Designing a nanobody against Hexamita inflata peroxiredoxin

A phenylalanine on a strand is the only aromatic residue at this site on peroxiredoxin from Hexamita inflata. The site also takes in a helical stretch that mixes nonpolar side chains with two acids, an arginine and a glutamine. All structures and binding effects here are model predictions, and experiments might show otherwise.

Target sequence: MKLINTVVPDLPLTILRDNQFVQANFSDYNRLVLVFYPQNFETTTTTTLMKYSKQINRFTAQNIQVLAGSIESAFNIYAFNEQAKAKLDLFADKNAAISDYFGVNDKGKCIHGVVIIINQVIKFVGVGAELEPRVVLDLFEQLQ

Starting nanobody: EVQLVESGGGLVQAGGSLRLSCVASGIIIRLSNMAWYRQPPGNERDWVATIIGSKLHYADSVKGRFTVSRDNAKNTLYLQMNSLEPEDTATYYCWDVQNNIWGQGTLVTVSS

A model of the two together, with the target as the first chain:
């Protein structure tokens, strides 16, 4: 399977930003990190979101947008974030189209993944392991 | 085809040292982004260390005790583990970050 150095399909994105849903497409983002997490309300998910929230200013300082998400409905992500209070945009992938494309859909459950997309070109796809935000920043710098 | 083979694990007393090796074929270690993870018995894999280009990152639990290095002539990634504690007991894996390839692992057991 070969996604690296291909143009990401311009799939729609349902994003929770500041307690409001925004519709976007991949073409709206020039410097993008996708972070896939297994499920809302799990301890590992909360830990992942807090790690990125703590470091989010490092990403925004470099004009890098971070979207974290899972195979969840928009309603479920809204309910989850009322408790989690993540400081980054979240995306809902209810139909698993994004998760399927990047290979992070394991029988209807999202698995850990990180994707780096620069100027709509896929530069990195990591599946099956959580990456620390600082590592993601170093990867981004290397790949740009 | 990329292959990663870990070795150097074994039984060691607390306070001791071990050096793990990850010999690579099908990639050039000097040019590769690599990581070490470990899986304690009955637990999920935990991050240990990552090297991206020349930049090294360590988990807080191992910082100051563990060191990652490369031997480019032998196409080998090393993990030097000092001041070992029983909590370091785990199977250690090397990972080619870019290609998403894992080695088979090497068991480290630290006795108290």
């Amino acid at each position: 399977m070969k996604l690296i150095n291909t143009v990401v399909p311009d799939l729609p994105l349902t994003i929770l930003r500041d307690n409001q849903f925004v519709q976007a497409n991949f073409s709206d983002y020039n410097r993008l990190v996708l972070v896939f997490y297994p499920q809302n309300f799990e301890t590992t998910t909360t830990t992942t979101l807090m790690k990125y929230s703590k470091q989010i200013n490092r990403f925004t300082a470099q004009n890098i947008q971070v979207l974290a998400g899972s195979i969840e409905s928009a309603f479920n992500i809204y309910a989850f974030n009322e408790q989690a209070k993540a400081k980054l945009d979240l995306f809902a992938d209810k139909n698993a189209a994004i998760s399927d494309y990047f290979g992070v859909n394991d029988k209807g459950k999202c698995i850990h993944g990180v994707v780096i997309i620069i100027n709509q070109v896929i530069k990195f796809v990591g599946v099956g392991a959580e990456l620390e935000p600082r590592v993601v920043l170093d990867l981004f710098e290397q790949l740009q | 085809e990329v292959q990663l083979v870990e070795s150097g694990g074994g039984l060691v007393q607390a306070g001791g040292s071990l050096r793990l090796s990850c010999v690579a074929s099908g990639i050039i270690i000097r040019l590769s982004n690599m990581a070490w993870y470990r899986q304690p018995p009955g637990n999920e894999r935990d991050w240990v260390a990552t090297i991206i280009g020349s930049k090294l990152h360590y988990a807080d639990s191992v910082k100051g005790r563990f060191t990652v290095s490369r031997d480019n002539a032998k196409n080998t990634l090393y993990l030097q583990m000092n001041s070992l504690e029983p909590e370091d007991t785990a199977t250690y894996y090397c990972w080619d970050v870019q290609n998403n390839i894992w080695g088979q692992g090497t068991l480290v057991t630290v006795s108290s």

Numbering runs sequentially along each chain and follows no antibody scheme.

The starting nanobody is the first working design. In its CDR1 loop, Asn33 hydrogen-bonds to target Gln142. In CDR2, Thr50, Ile52, Lys55 and His57 lie against the helix. In CDR3, Val97 and Gln98 touch target Phe124, Trp95 rests on target Ala129 and Leu131, and Asn100 bonds to the target's backbone. All mutations are in the binder.

1. Asn33 to Leu and His57 to Asn greatly reduce predicted binding. Leucine cannot make Asn33's hydrogen bond to target Gln142, and asparagine lacks the ring that His57 sets against target Arg134, Val135 and Asp138. The variant has no reliable pose, so either loss is only a possible cause.

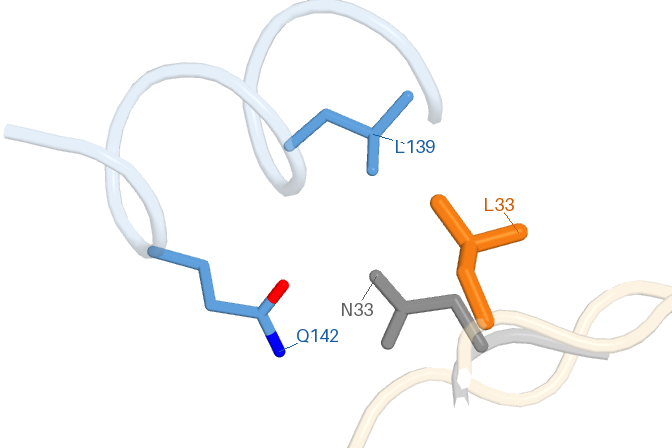
Asn33 to Leu near target Leu139 and Gln142, with the old side chain gray, the new one orange and target residues blue. In every panel, a dashed line is a polar contact in that particular model; only those that persist from model to model count as bonds in the text.

2. Asn33 to Leu, Ile52 to Arg and His57 to Asn are together predicted to be strongly deleterious. Beyond the previous changes, a charged side chain replaces one that lies against target Val135, Asp138 and Leu139. Where the arginine settles is uncertain.

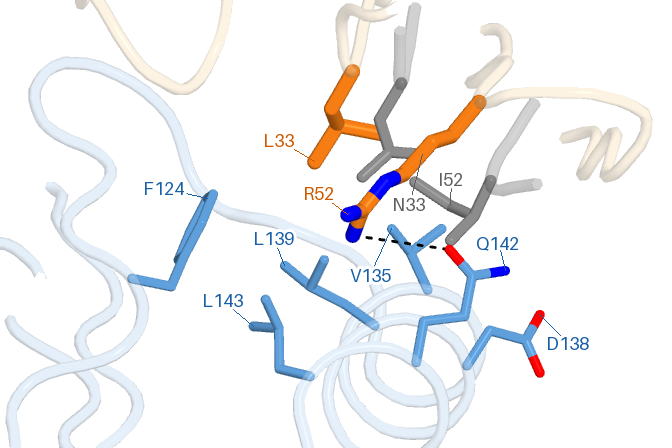
Ile52 to Arg and Asn33 to Leu, with target Val135, Asp138, Leu139 and Gln142.

3. With Gly53 to Arg, His57 to Arg and Gln98 to Glu, predicted binding is sharply reduced. The new contacts are unknown, but arginine at 57 would bring a positive charge near target Arg134, and glutamate at 98 would put an acid against nonpolar target Phe124.

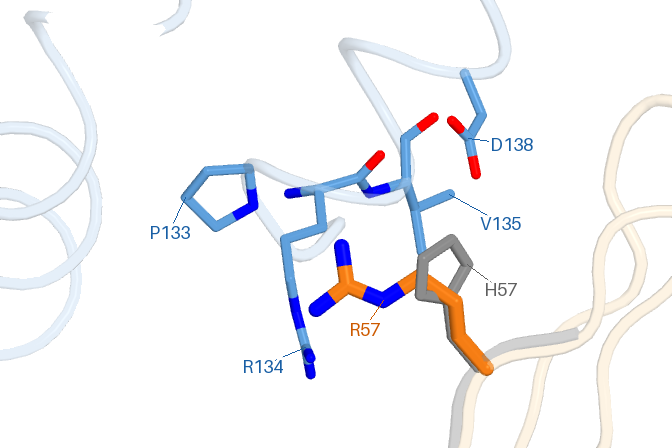
His57 to Arg beside target Arg134, Val135 and Asp138.

4. Asn33 to Ser, Tyr58 to His and Gln98 to Arg leave predicted binding much reduced. Serine may be too short to reach target Gln142, and arginine may disturb the contact with target Phe124, while Tyr58 only grazes target Arg134 to begin with. No dependable structure is available to test these ideas.

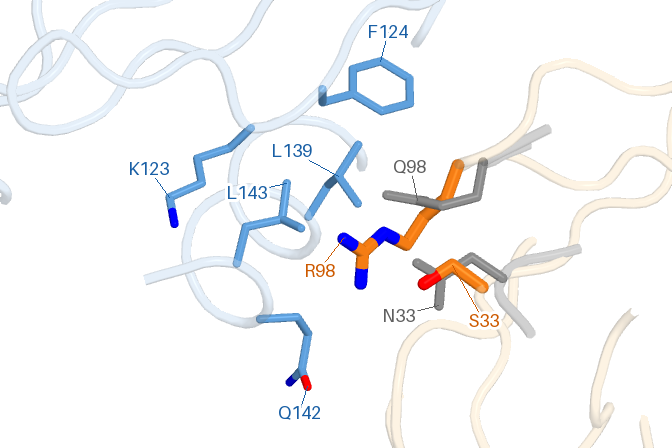
Gln98 to Arg and Asn33 to Ser, with target Lys123, Phe124 and Gln142.

5. Pairing Asn33 to Lys with Val97 to Ile is predicted to be highly deleterious. Both side chains grow, one at target Gln142 and the other at target Phe124. Crowding is plausible, although the binder cannot be placed with confidence.

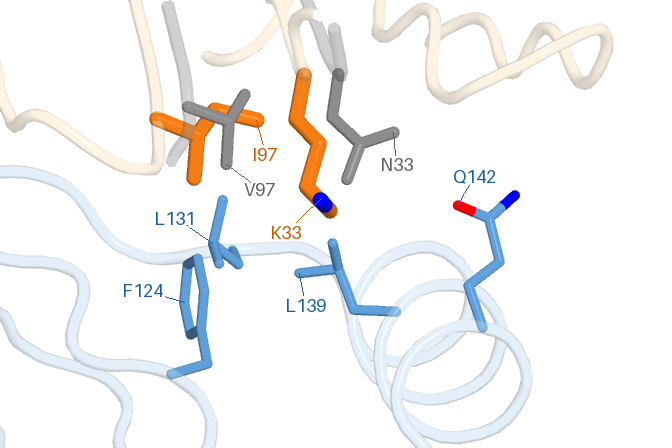
Val97 to Ile and Asn33 to Lys, with target Phe124, Leu131, Leu139 and Gln142.

6. Ile52 to Phe, His57 to Tyr and Asn100 to His reduce predicted binding by a wide margin. Two larger rings may fit poorly against the helix, and histidine may not reproduce Asn100's hydrogen bond to the backbone of target Val127. The modelled complex is too uncertain to tell.

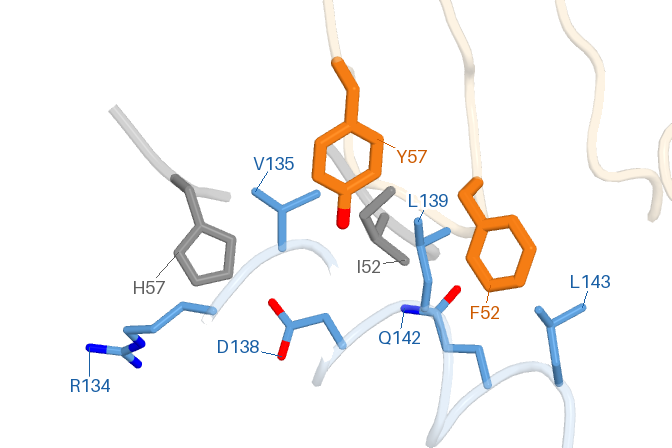
Ile52 to Phe and His57 to Tyr, near target Arg134, Val135, Asp138 and Leu139.

7. After Gly53 to Ser and Lys55 to Tyr, predicted binding is greatly reduced. No clear pose emerges. Tyrosine adds bulk and cannot form Lys55's salt bridges with target Asp138 and Glu141, and replacing glycine may restrict the loop near target Gln142.

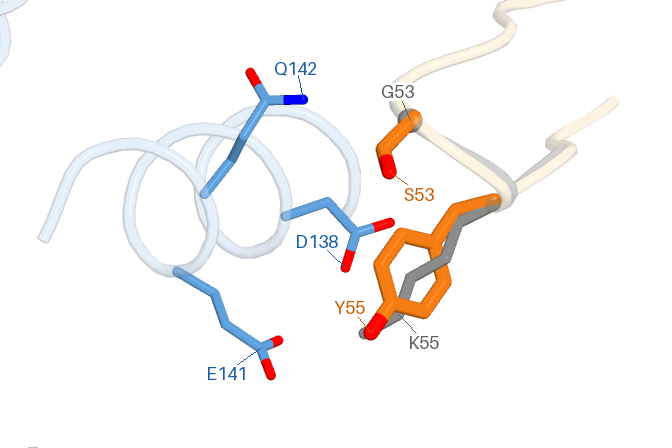
Lys55 to Tyr and Gly53 to Ser, with target Asp138, Glu141 and Gln142.

8. Asn33 to Leu, Ile52 to Arg and Asn100 to Gln greatly improve predicted binding, and all three enter the working design. Leu33 trades a hydrogen bond for packing against target Asp138, Leu139 and Gln142. Arg52 leaves isoleucine's contacts to lie along target Glu141 and Gln142, pairing its charge with Glu141. The longer Gln100 touches target Phe124 and bonds to the backbone of Val125 instead of Val127.

The whole binder shifts. Its Thr50 exchanges contact with target Val135 for a hydrogen bond to Asp138, its Trp47 picks up Val135, and its Leu31 backbone bonds to target Gln142. Binder Tyr37 loses a bond to the backbone of target Glu130, and binder Lys55 no longer rests on Asp138. Trial 2 shares two of these mutations, so their value appears to depend on keeping His57, gaining Gln100, or both.

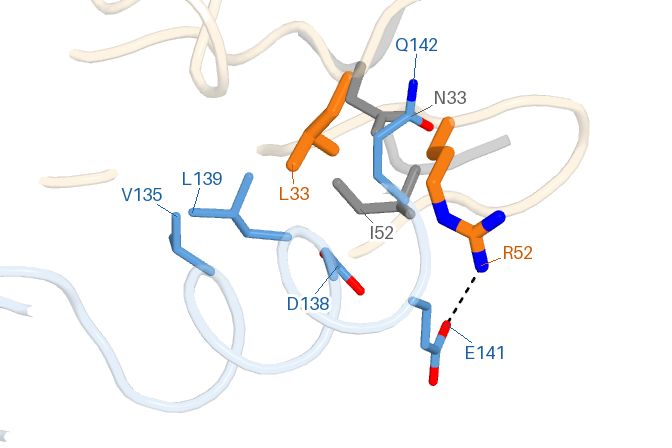
Ile52 to Arg and Asn33 to Leu, with target Asp138, Leu139, Glu141 and Gln142.

9. Ile28 to Phe, Leu31 to Asp and His57 to Asn are predicted to be deleterious. Position 28 makes no lasting contact either way, and position 31 keeps its backbone bond. Asn57 still bonds to target Asp138 but loses histidine's packing and hydrogen bond with target Arg134, which binder Lys63 now approaches with a like charge. Binder Arg52 also loses its packing on target Glu141. These costs seem to outweigh new links from binder Lys55 to Asp138 and from the binder's Tyr58 backbone to Arg134.

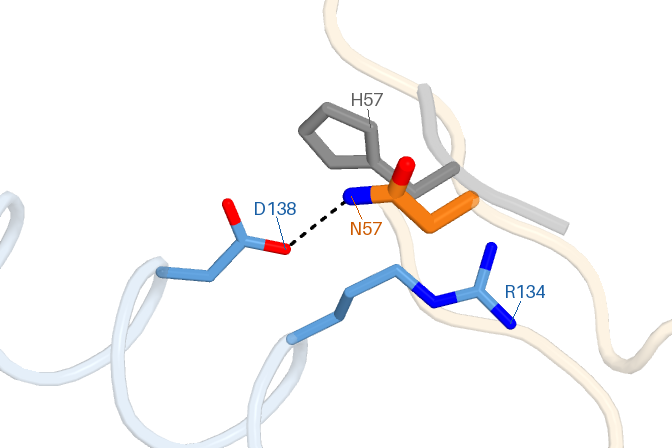
His57 to Asn beside target Arg134 and Asp138.

10. With Ser32 to Tyr, Leu33 to Phe and Arg52 to Lys, predicted binding is much reduced. The new rings may crowd target Gln142, and lysine may not match arginine's fit along target Glu141 despite keeping the charge. Without a trustworthy pose, both remain inferences.

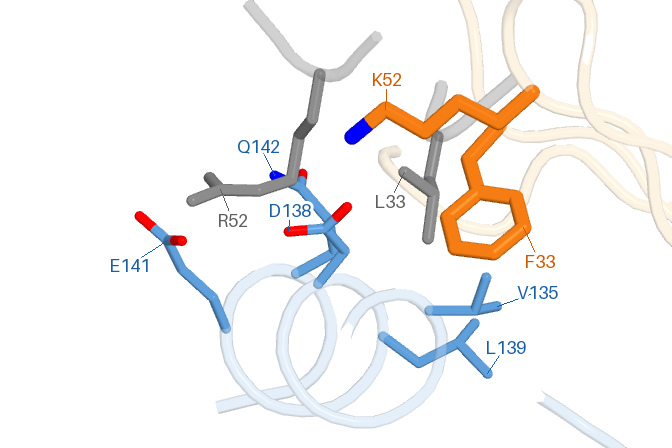
Leu33 to Phe and Arg52 to Lys, near target Asp138, Leu139, Glu141 and Gln142.

11. Leu33 to Ile and Val97 to Ile are predicted to be strongly deleterious. Both original residues touch target Leu139 in the working design. The variant's contacts are unresolved, but since it stays equally nonpolar in character, shape is the likely issue: the branch moves at 33 and a carbon is added at 97.

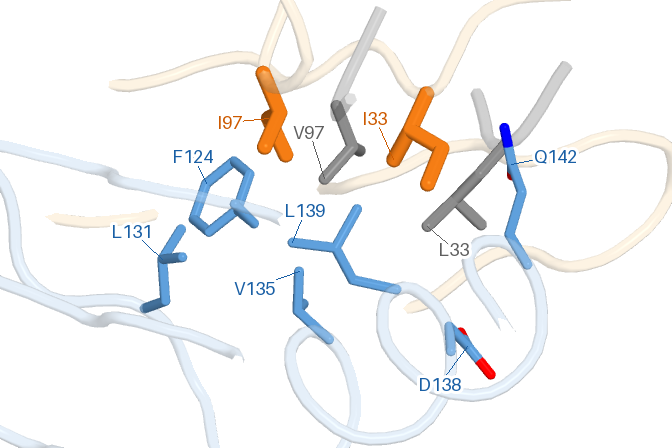
Leu33 to Ile and Val97 to Ile, with target Phe124, Asp138, Leu139 and Gln142.

12. Combining Leu33 to Tyr with Gln100 to Met sharply reduces predicted binding. The binder finds no convincing position. Tyrosine may be too large for leucine's place on the helix, and methionine has no side-chain amide to offer the backbone of target Val125.

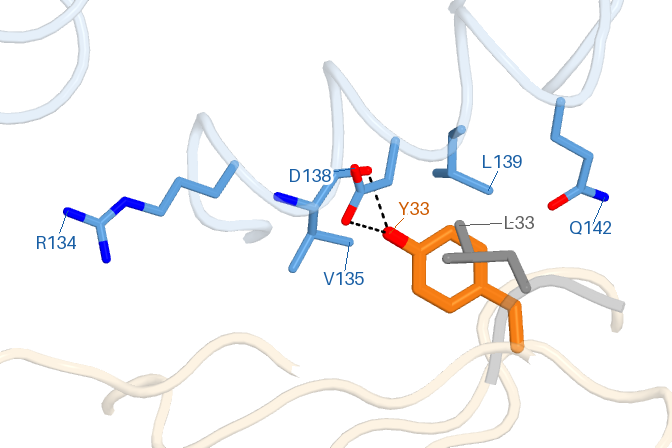
Leu33 to Tyr near target Asp138, Leu139 and Gln142.

13. For Leu31 to Phe, Ser32 to Val and Thr50 to Arg, the predicted effect is highly deleterious. The small Thr50 hydrogen-bonds to target Asp138. Arginine would complement that acid in charge but may not have room, though its placement is unknown and the other two mutations could contribute.

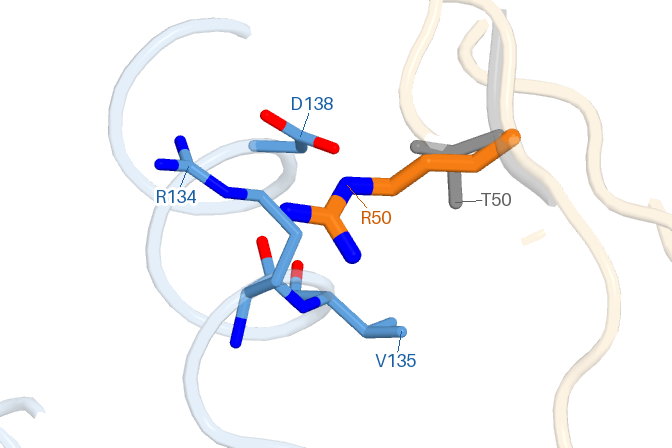
Thr50 to Arg with target Arg134, Val135 and Asp138.

14. Leu31 to Thr and Lys55 to Tyr greatly reduce predicted binding. The pose is again unreliable. Threonine might distort the backbone that bonds to target Gln142, while tyrosine puts a rigid ring in place of a flexible chain paired with target Glu141.

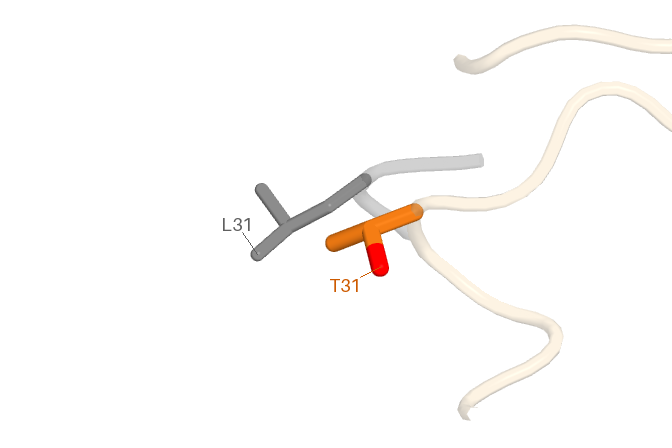
Leu31 to Thr, with no target residue near enough to draw.

15. Leu31 to Asp and Leu56 to Ile are predicted to be beneficial, and both are carried forward. Position 31 keeps its backbone bond to target Gln142, and position 56 has no stable target contact before or after. The contacts do not explain the gain.

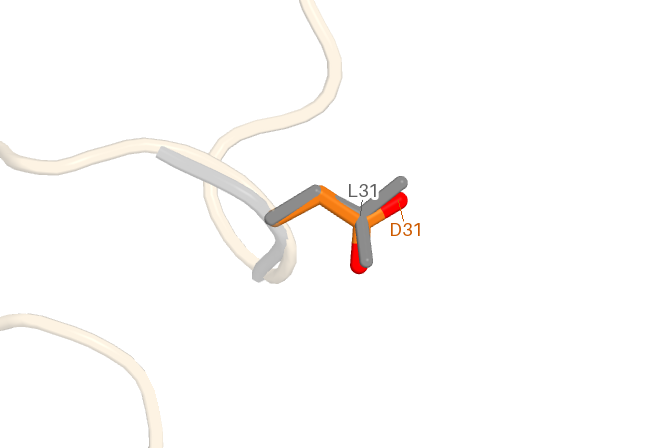
Leu31 to Asp, with no target residue near enough to draw.

16. With Ser32 to Ala and Lys55 to Arg, predicted binding is reduced. Position 32 still only brushes target Gln142, and arginine preserves the salt bridge with target Glu141, so the contacts offer no clear cause.

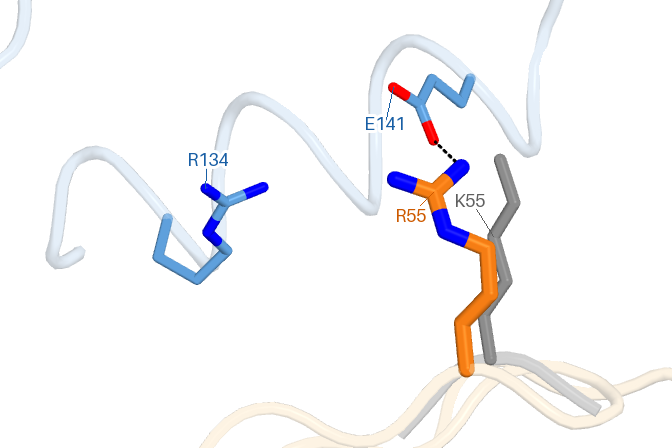
Lys55 to Arg with target Arg134 and Glu141.

17. Asp31 to Gln and Lys55 to Gln improve predicted binding, and both join the working design. The backbone bond from position 31 to target Gln142 persists, while Gln55 gives up the salt bridge and scarcely reaches target Glu141. That bridge seems dispensable, perhaps because binder Arg52 pairs with the same acid, but the improvement itself is unexplained.

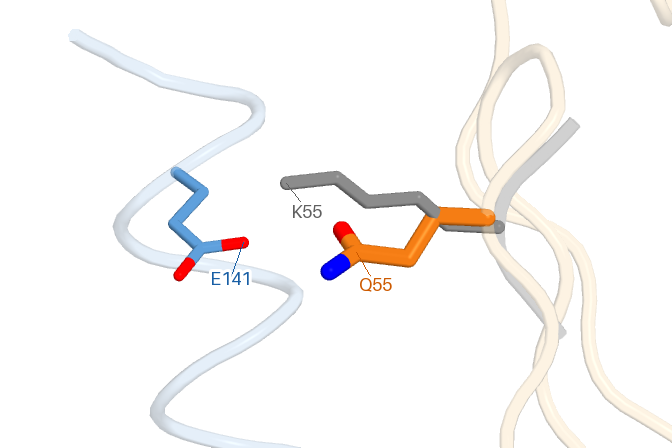
Lys55 to Gln beside target Glu141.

The design from trial 17 is the best overall, with a confidently modelled interface and predicted binding greatly improved over the start. It carries Leu31 to Gln, Asn33 to Leu, Ile52 to Arg, Lys55 to Gln, Leu56 to Ile and Asn100 to Gln.

Final nanobody: EVQLVESGGGLVQAGGSLRLSCVASGIIIRQSLMAWYRQPPGNERDWVATIRGSQIHYADSVKGRFTVSRDNAKNTLYLQMNSLEPEDTATYYCWDVQNQIWGQGTLVTVSS

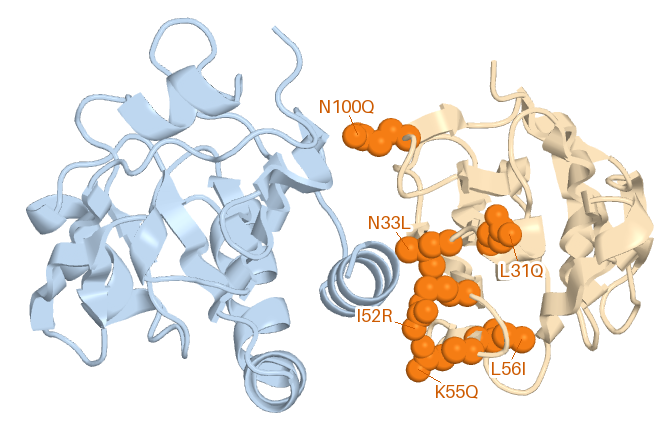
The final complex, with the target pale blue, the binder pale orange and side chains that differ from the start as orange spheres.

Because every trial combines mutations, the preferences at single positions are inferred. Along the target's helix, the predictions favor leucine at binder position 33 against Asp138, Leu139 and Gln142, and arginine at 52 to pair with Glu141. They also favor a small hydrogen-bonding threonine at 50 for Asp138, and histidine at 57 to bond to that acid while resting on Arg134. At the strand, they favor glutamine at 100, which meets both target Phe124 and the backbone of Val125. Binder Trp47, Trp95, Val97 and Gln98 cover target Val135, Leu131, Leu139 and Leu143, respectively. Position 31 contributes through its backbone and accepts varied side chains, and position 55 needs no charge in the final setting.

The predictions disfavor combinations that replace His57, put an aromatic ring at 33 or 55, enlarge Val97 or put arginine at 50. Even conservative swaps deserve caution where the binder closes around target Leu139.